A binder for this site had to deal with two kinds of chemistry at once: strand edges, whose backbone groups need hydrogen-bond partners, and a hydrophobic surface bordered by charged residues. The target was the Extracellular Endonuclease subunit A domain-containing protein from Phytophthora, possibly a single domain of it. All structures and binding outcomes here were predicted in silico from a model's assessment of the interface, not measured.

Target sequence: MSHSQEAMDESFLMTNMSPQVGVGFNRGYWARLEGFMRHLAGKYDAIYVITGPLFLPKKNKRTGEYEVSYPVLSSPPDAIAVPTHFFKVVLGEKRGGEGFATAGFILPNKVIPENKDLRDFQAPLDVIEKQAGLIFFDKLDGVNKVDLCRENTCTLAAAYRRASSVDSQ

Starting 65-residue minibinder: MLRIEADEDDEDARRTAERIVSLLLGPPRPTPFSDVVRLPATVYRKTPDGELRPHQFTLEVSPDD

Co-folded model of the target and the binder:
């Protein structure tokens, strides 16, 4: 039996859970962001990246109330919600067991200009936890954790002009 | 409830999944939009030879019983 058939089935399930805006979620910014994660992996024993959906409220200017609005794909009852944002939570294991570095980002589910500074999307992890309904690093209580973006320059422009050199192979 | 989908035949993948459970996620809380949240996770680990060895997982977080 073909190994590729099972891989396609698993990929379809994963993409069906958190759809991205196809045209608006351009490959350039996300590819450079993935390149940044691979760059970080050269500096740590391991880099863990968890990505997930967010449905963030906006203030309705007519009522003054906060509301969550999002499109769906397909029809009820099989409708699939389109998230307003995605989070990325990054944990780096420092070499030699010297502790951890961590950072969190909230990115909009829309076109991101290629020169947009990644640091503009950085968010405190406790904010991401509240918005996502998750707890990160609960079992690292009392362990030294530093800001990954204090140990590294968290920009795609400064750290990743060389990431596009992979395309020149 | 946290469940991790990994290739059980790959010992590196299994050890990495156990590390995720031990380090990254505490007790899950359901979101208001789904009983189950599926989260892609990628782990980059550098071998002693300096080669990156990425592992991809699906983390499934669901409400407790």
């Amino acid at each position: 039996m073909s190994h590729s058939q099972e891989a396609m089935d698993e990929s379809f399930l994963m993409t069906n859970m958190s759809p991205q805006v196809g045209v608006g979620f351009n490959r350039g910014y996300w590819a450079r962001l993935e390149g940044f994660m691979r760059h970080l992996a050269g500096k740590y024993d391991a880099i863990y990246v968890i990505t997930g959906p967010l449905f963030l409220p906006k203030k309705n200017k007519r009522t003054g109330e906060y509301e969550v609005s999002y499109p769906v794909l397909s029809s009820p009852p099989d409708a699939i919600a389109v998230p307003t944002h995605f989070f990325k939570v990054v944990l780096g294991e420092k070499r030699g067991g010297e502790g951890f570095a961590t950072a969190g980002f909230i990115l909009p589910n829309k076109v991101i200009p290629e020169n947009k500074d990644l640091r503009d999307f950085q968010a405190p992890l406790d904010v991401i936890e509240k918005q996502a309904g998750l707890i990160f690093f609960d079992k690292l209580d009392g362990v030294n954790k530093v800001d990954l973006c204090r140990e590294n320059t968290c920009t795609l422009a400064a750290a990743y002009r060389r990431a596009s050199s992979v395309d020149s192979q | 409830m946290l469940r991790i989908e990994a290739d059980e035949d790959d010992e590196d993948a299994r050890r990495t999944a156990e590390r995720i459970v031990s380090l990254l996620l505490g007790p899950p809380r359901p979101t208001p939009f789904s009983d189950v949240v599926r989260l892609p996770a990628t782990v980059y680990r550098k071998t002693p030879d300096g080669e990156l060895r990425p592992h991809q997982f699906t983390l499934e977080v669901s409400p407790d019983d």

The starting design served as the baseline, and each mutant was built on and compared with the best design so far. Mutations always refer to the binder.

Ala41Ser ranked about the same as the baseline. In the binder's third strand, serine lay against target Ile50 as alanine had. The pose shifted, but the added hydroxyl brought no evident benefit.

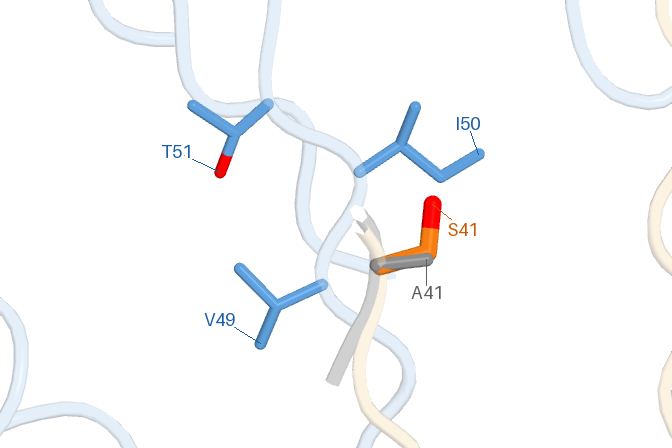
Ala41Ser near target Val49, Ile50 and Thr51, with the old side chain gray, the new one orange and target residues blue. Dashes in these pictures mark polar contacts in a single prediction; some don't hold up in repeat predictions, and the text doesn't count them.

Leu24Phe left the ranking essentially unchanged. This loop leucine had touched target Tyr48, Ile50, Leu91 and Phe137 and formed a backbone hydrogen bond with Phe137. The aromatic ring retained only the packing against Ile50 and Phe137, so the lost contacts apparently cost little.

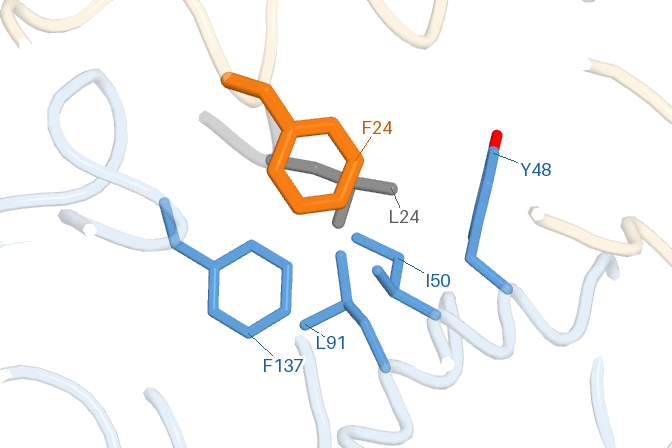
Leu24Phe among target Tyr48, Ile50, Leu91 and Phe137.

Phe33Trp also ranked level. The loop phenylalanine had rested on target Phe55 and Tyr70, whereas the larger indole met only Phe55.

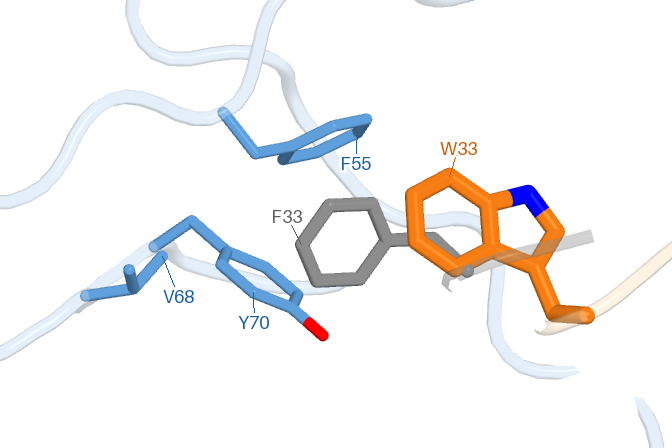
Phe33Trp beside target Phe55, Val68 and Tyr70.

Arg45Ser ranked worse. The arginine, in the loop after the third strand, had leaned on target Ala46, while serine only grazed Asp45 and Ala46. Losing the long side chain's packing, or its positive charge near an aspartate, may have been responsible.

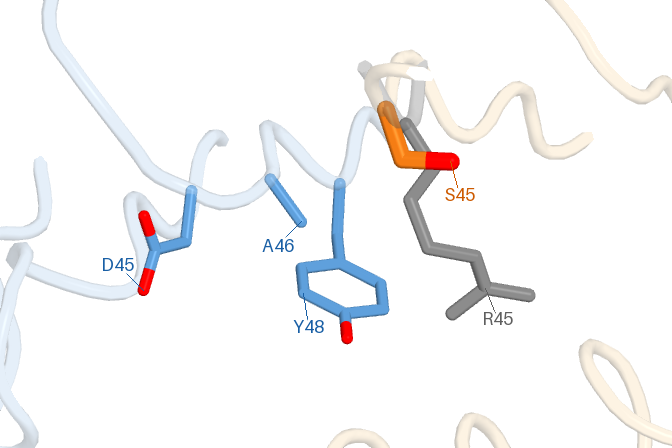
Arg45Ser near target Asp45, Ala46 and Tyr48.

Lys46Ala ranked worse than the baseline too. Alanine removed a like-charge pairing with target Arg95, which might have been expected to help, and only brushed target Asp45. Binder Leu24 lost its hold on target Phe137, however, so the cost may have arisen away from this loop.

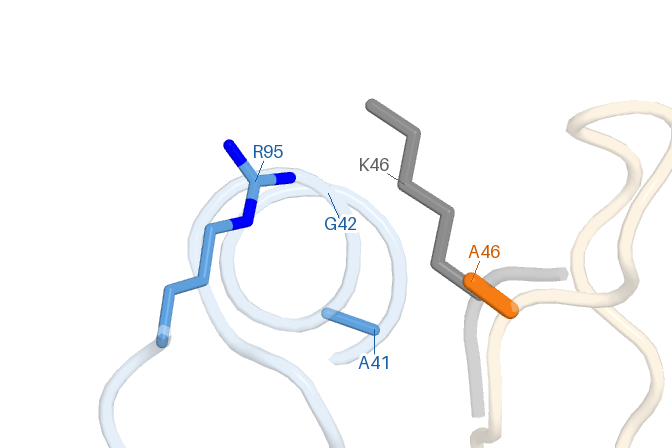
Lys46Ala with target Ala41, Gly42 and Arg95.

With Leu39Pro, the design ranked far worse. The third-strand leucine had contacted target Ile50 and Leu134, and the mutant could not be placed reliably. Proline lacks an amide hydrogen and restricts the backbone, so it plausibly distorted the strand.

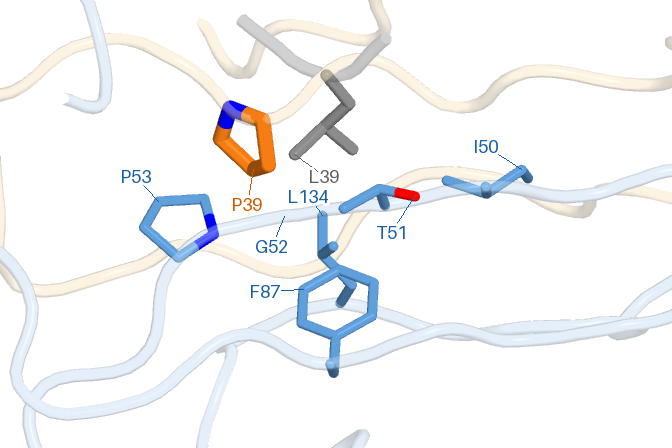
Leu39Pro laid onto the earlier pose, near target Ile50, Pro53, Phe87 and Leu134.

Leu39Ala ranked worse, again without a dependable pose. Alanine can fit a strand, which suggested that this baseline also relied on leucine's hydrophobic reach toward target Ile50 and Leu134.

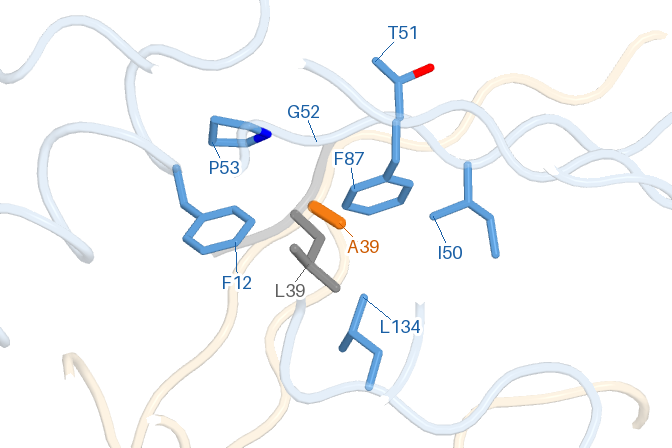
Leu39Ala near target Ile50, Gly52, Phe87 and Leu134.

Val43His ranked worse and left the binding mode uncertain. Valine had sat against target Tyr48, and its β-branched shape favors strands. A larger, polar imidazole probably suited that spot less well.

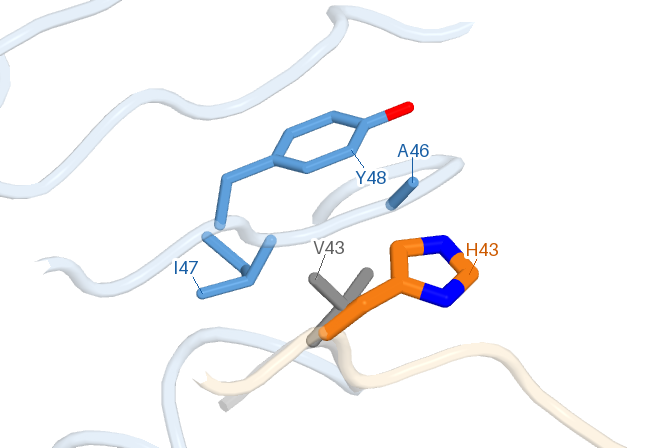
Val43His beside target Ala46, Ile47 and Tyr48.

The combination Arg29Gln/Phe33Leu/Thr42Val/Val43His ranked worse. Previously, binder Arg29 had engaged target Gly133 and Ile135, Phe33 had met the target's aromatic pair, and Thr42 had backbone-bonded to target Val49. No trustworthy pose emerged. Val43His had been unfavorable alone, but the other mutations could not be judged separately.

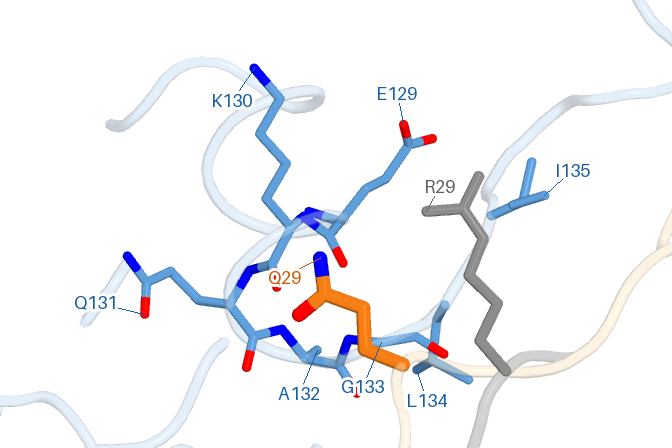
Arg29Gln laid onto the earlier pose, near target Glu129, Gly133 and Ile135.

Leu24Ile made no real difference to the ranking. Of leucine's target partners, isoleucine kept only Ile50, another sign that extensive hydrophobic packing at this position was dispensable.

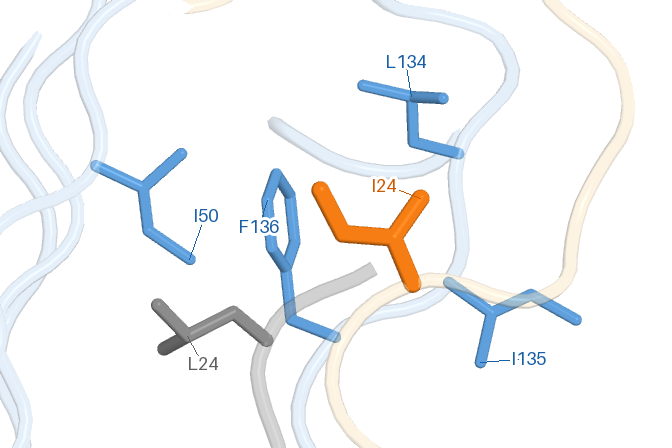
Leu24Ile near target Ile50, Leu134, Ile135 and Phe136, with the old binder laid onto the new pose.

Leu24His ranked better and became the baseline. Histidine gave up leucine's hydrophobic contacts, hydrogen-bonded to target Asp138 and paired its backbone with target Ile135 instead of Phe137. The pose shifted, bringing binder Ile20 onto target Phe100 and binder Val21 onto target Tyr48. Since the hydrophobic replacements had been neutral, the gain plausibly came from a polar partner for the aspartate and the accompanying realignment.

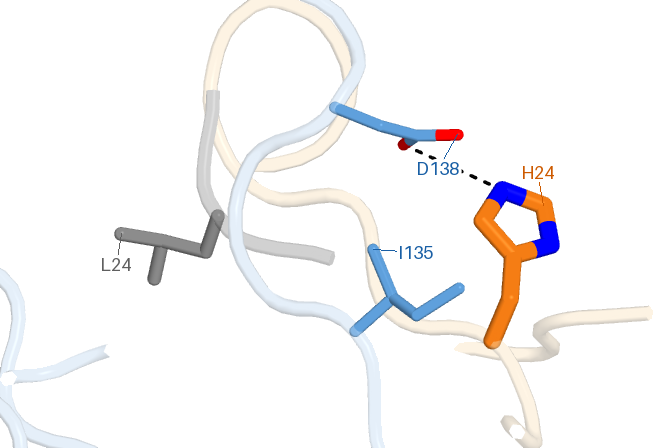
Leu24His with target Ile135 and Asp138, the old binder laid onto the new pose.

Leu39Ala, now on the His24 baseline, ranked far worse. Leucine had still been touching target Ile50, and without it the model found no convincing placement. This arrangement, too, seemed to need the larger side chain.

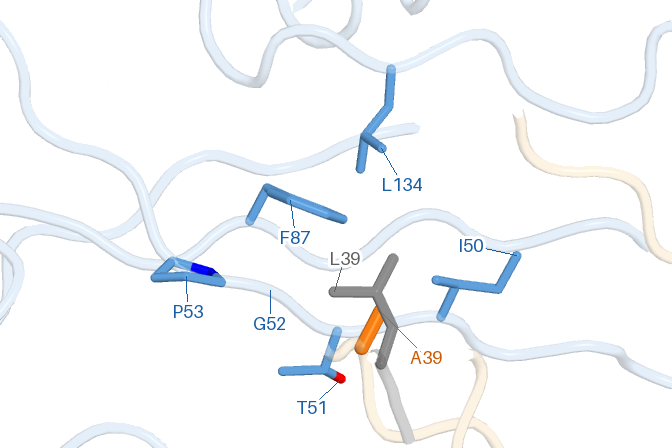
Leu39Ala near target Ile50, Thr51, Phe87 and Leu134.

Pro28Leu ranked better and was carried forward with Leu24His. Both proline and leucine only skimmed target Gly133 from this loop, although binder Phe33 regained target Tyr70. Local contacts did not explain the gain; releasing proline's backbone constraint may have let the loop settle.

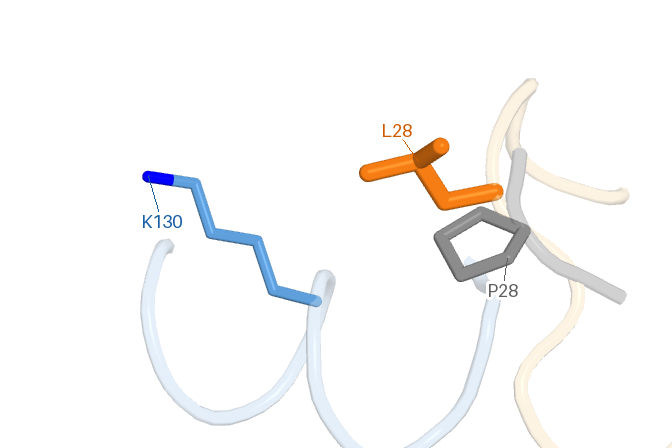
Pro28Leu near target Lys130.

Ala17Lys ranked far worse. In the binder's helix, alanine had grazed target Tyr48, while lysine grazed target Lys139. Binder Glu18 and Ser22 lost hydrogen bonds to the target's Asp138–Lys139 backbone, and binder Val21 left Tyr48. Extra bulk or like-charge repulsion may have disturbed the helix's seating.

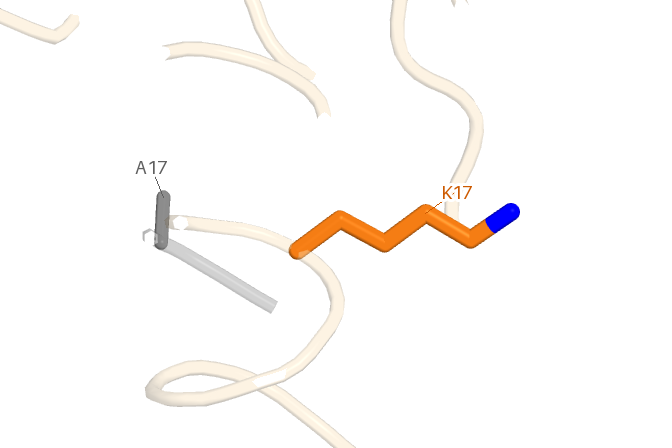
Ala17Lys with the old binder laid onto the new pose and no target residue close enough to draw.

Arg19Glu/Ile20Met/Pro40Trp/Thr42Val ranked worse. In the helix, position 19 remained marginal, and methionine traded target Phe100 for Ile50 while keeping Tyr48. In the third strand, tryptophan lost proline's packing against target Asn16, Met17 and Thr51, though the backbone bonds to target Thr51 and Val49 survived. The pose moved, and no single mutation could be blamed.

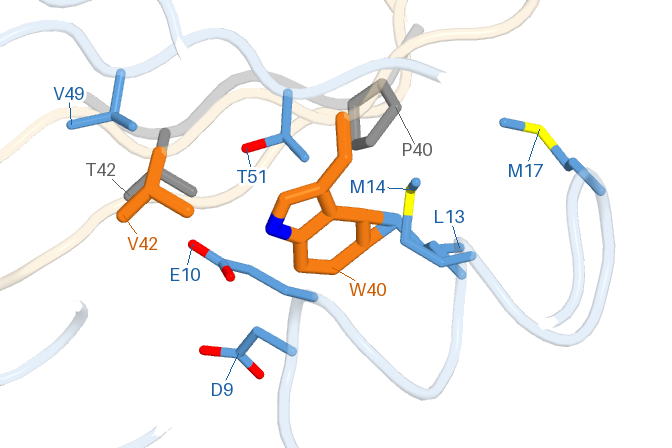
Pro40Trp and Thr42Val near target Leu13, Met17, Val49 and Thr51.

Gly26Phe ranked far worse. This second-strand glycine had formed a backbone hydrogen bond with target Gly133. Phenylalanine lost it and made only glancing contact with target Leu134, Ile135 and Asp138 as the pose shifted. Close strand pairing here probably needed glycine's small size or flexibility.

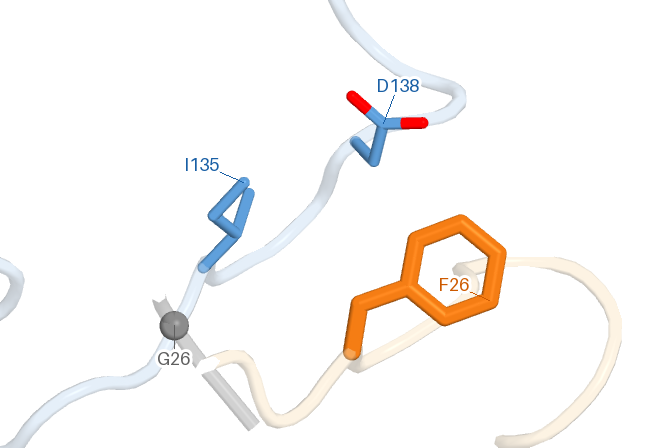
Gly26Phe near target Ile135 and Asp138, with the old binder laid onto the new pose.

Val37Ile ranked on a par with the baseline. The third-strand valine had no consistent target partner, and the extra carbon gave just a faint contact with target Leu134.

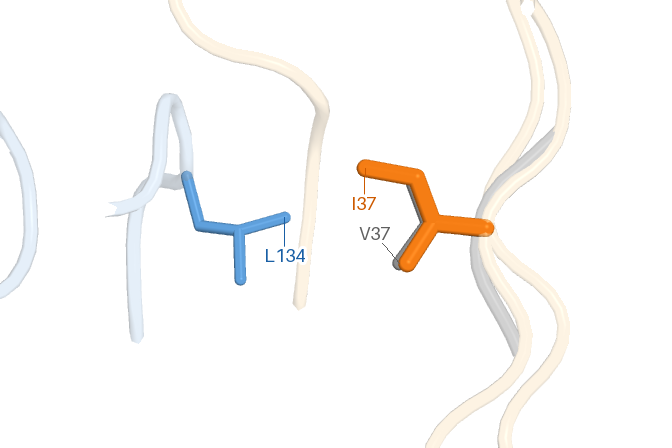
Val37Ile beside target Leu134.

Pro27Arg/Arg29Ala/Leu39Ala/Pro40Thr ranked better and was adopted. Where Pro27 had brushed target Ile135, arginine hydrogen-bonded to the backbone of target Gly133, while position 29 stayed peripheral. Ala39 only lightly touched target Ile50, Thr51 and Gly52. Thr40 kept the backbone bond to target Thr51 but exchanged proline's packing for contact with target Gln169. The pose shifted, and binder Arg19 formed a salt bridge with target Glu93. No mutation could be credited alone, but Leu39Ala, unfavorable by itself, was tolerated in this company. Replacing the prolines may have let the strands pair in a way that depended less on leucine.

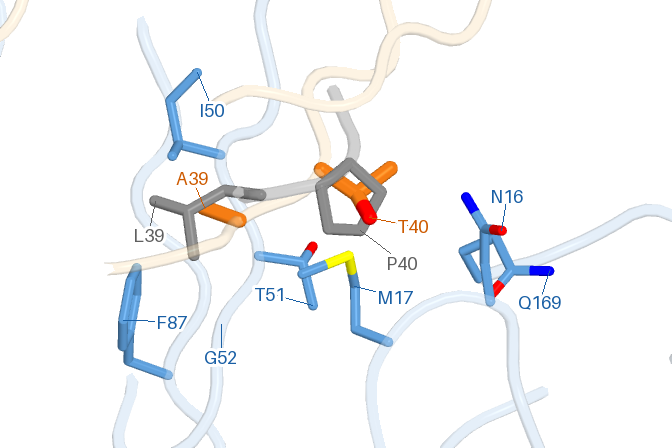
Pro40Thr and Leu39Ala near target Met17, Ile50, Thr51 and Gln169.

That mutant was the best overall. It carried Leu24His/Pro27Arg/Pro28Leu/Arg29Ala/Leu39Ala/Pro40Thr and ranked far better than the start, with a confidently predicted interface.

Final sequence: MLRIEADEDDEDARRTAERIVSLHLGRLAPTPFSDVVRATATVYRKTPDGELRPHQFTLEVSPDD

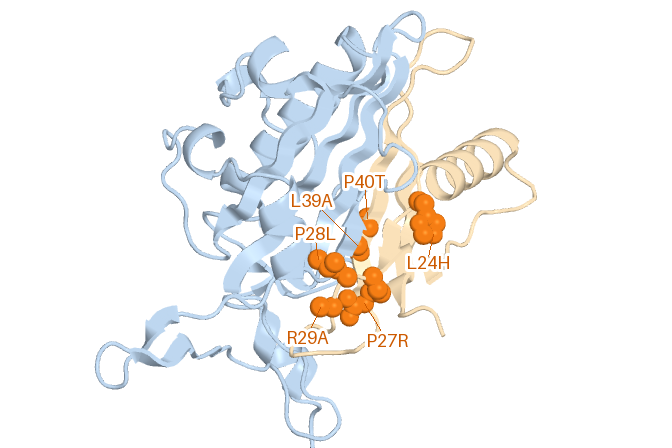
The final complex, with the target pale blue, the binder pale orange and side chains that differ from the start as orange spheres.

The predictions favored a binder that paired its backbone with two stretches of the target. Binder Thr40, Thr42 and Tyr44 bonded to target Thr51, Val49 and Ile47, while binder residues 23, 24, 26 and 28 bonded along target Gly133 to Lys139. The second stretch favored histidine at 24 beside target Asp138, glycine at 26, and leucine over proline at 28, which ended up lying across target Glu129, Lys130 and Gly133 to Ile135.

Hydrophobic side chains covered the surface around these pairings: binder Ile20, Leu23 and Val43 on target Tyr48, Leu25 and Leu59 on target Ile50, and Val37 and Val61 on target Leu134. At the margins, binder Tyr44 and Leu52 met the target helix bearing Arg38 and Ala41, binder Phe33 met target Phe55, and binder Arg19 paired with target Glu93. Many of these positions were never varied alone, so their roles rested on modelled contacts.

The predictions disfavored lysine at binder position 17, a bulky ring at 26, proline at 39, histidine at 43, and shortening Arg45 or Lys46. Simply enlarging hydrophobic residues at 24, 33 or 37 gained nothing. Position 39 favored leucine when changed alone, and accepted alanine only alongside the mutations at 27, 29 and 40.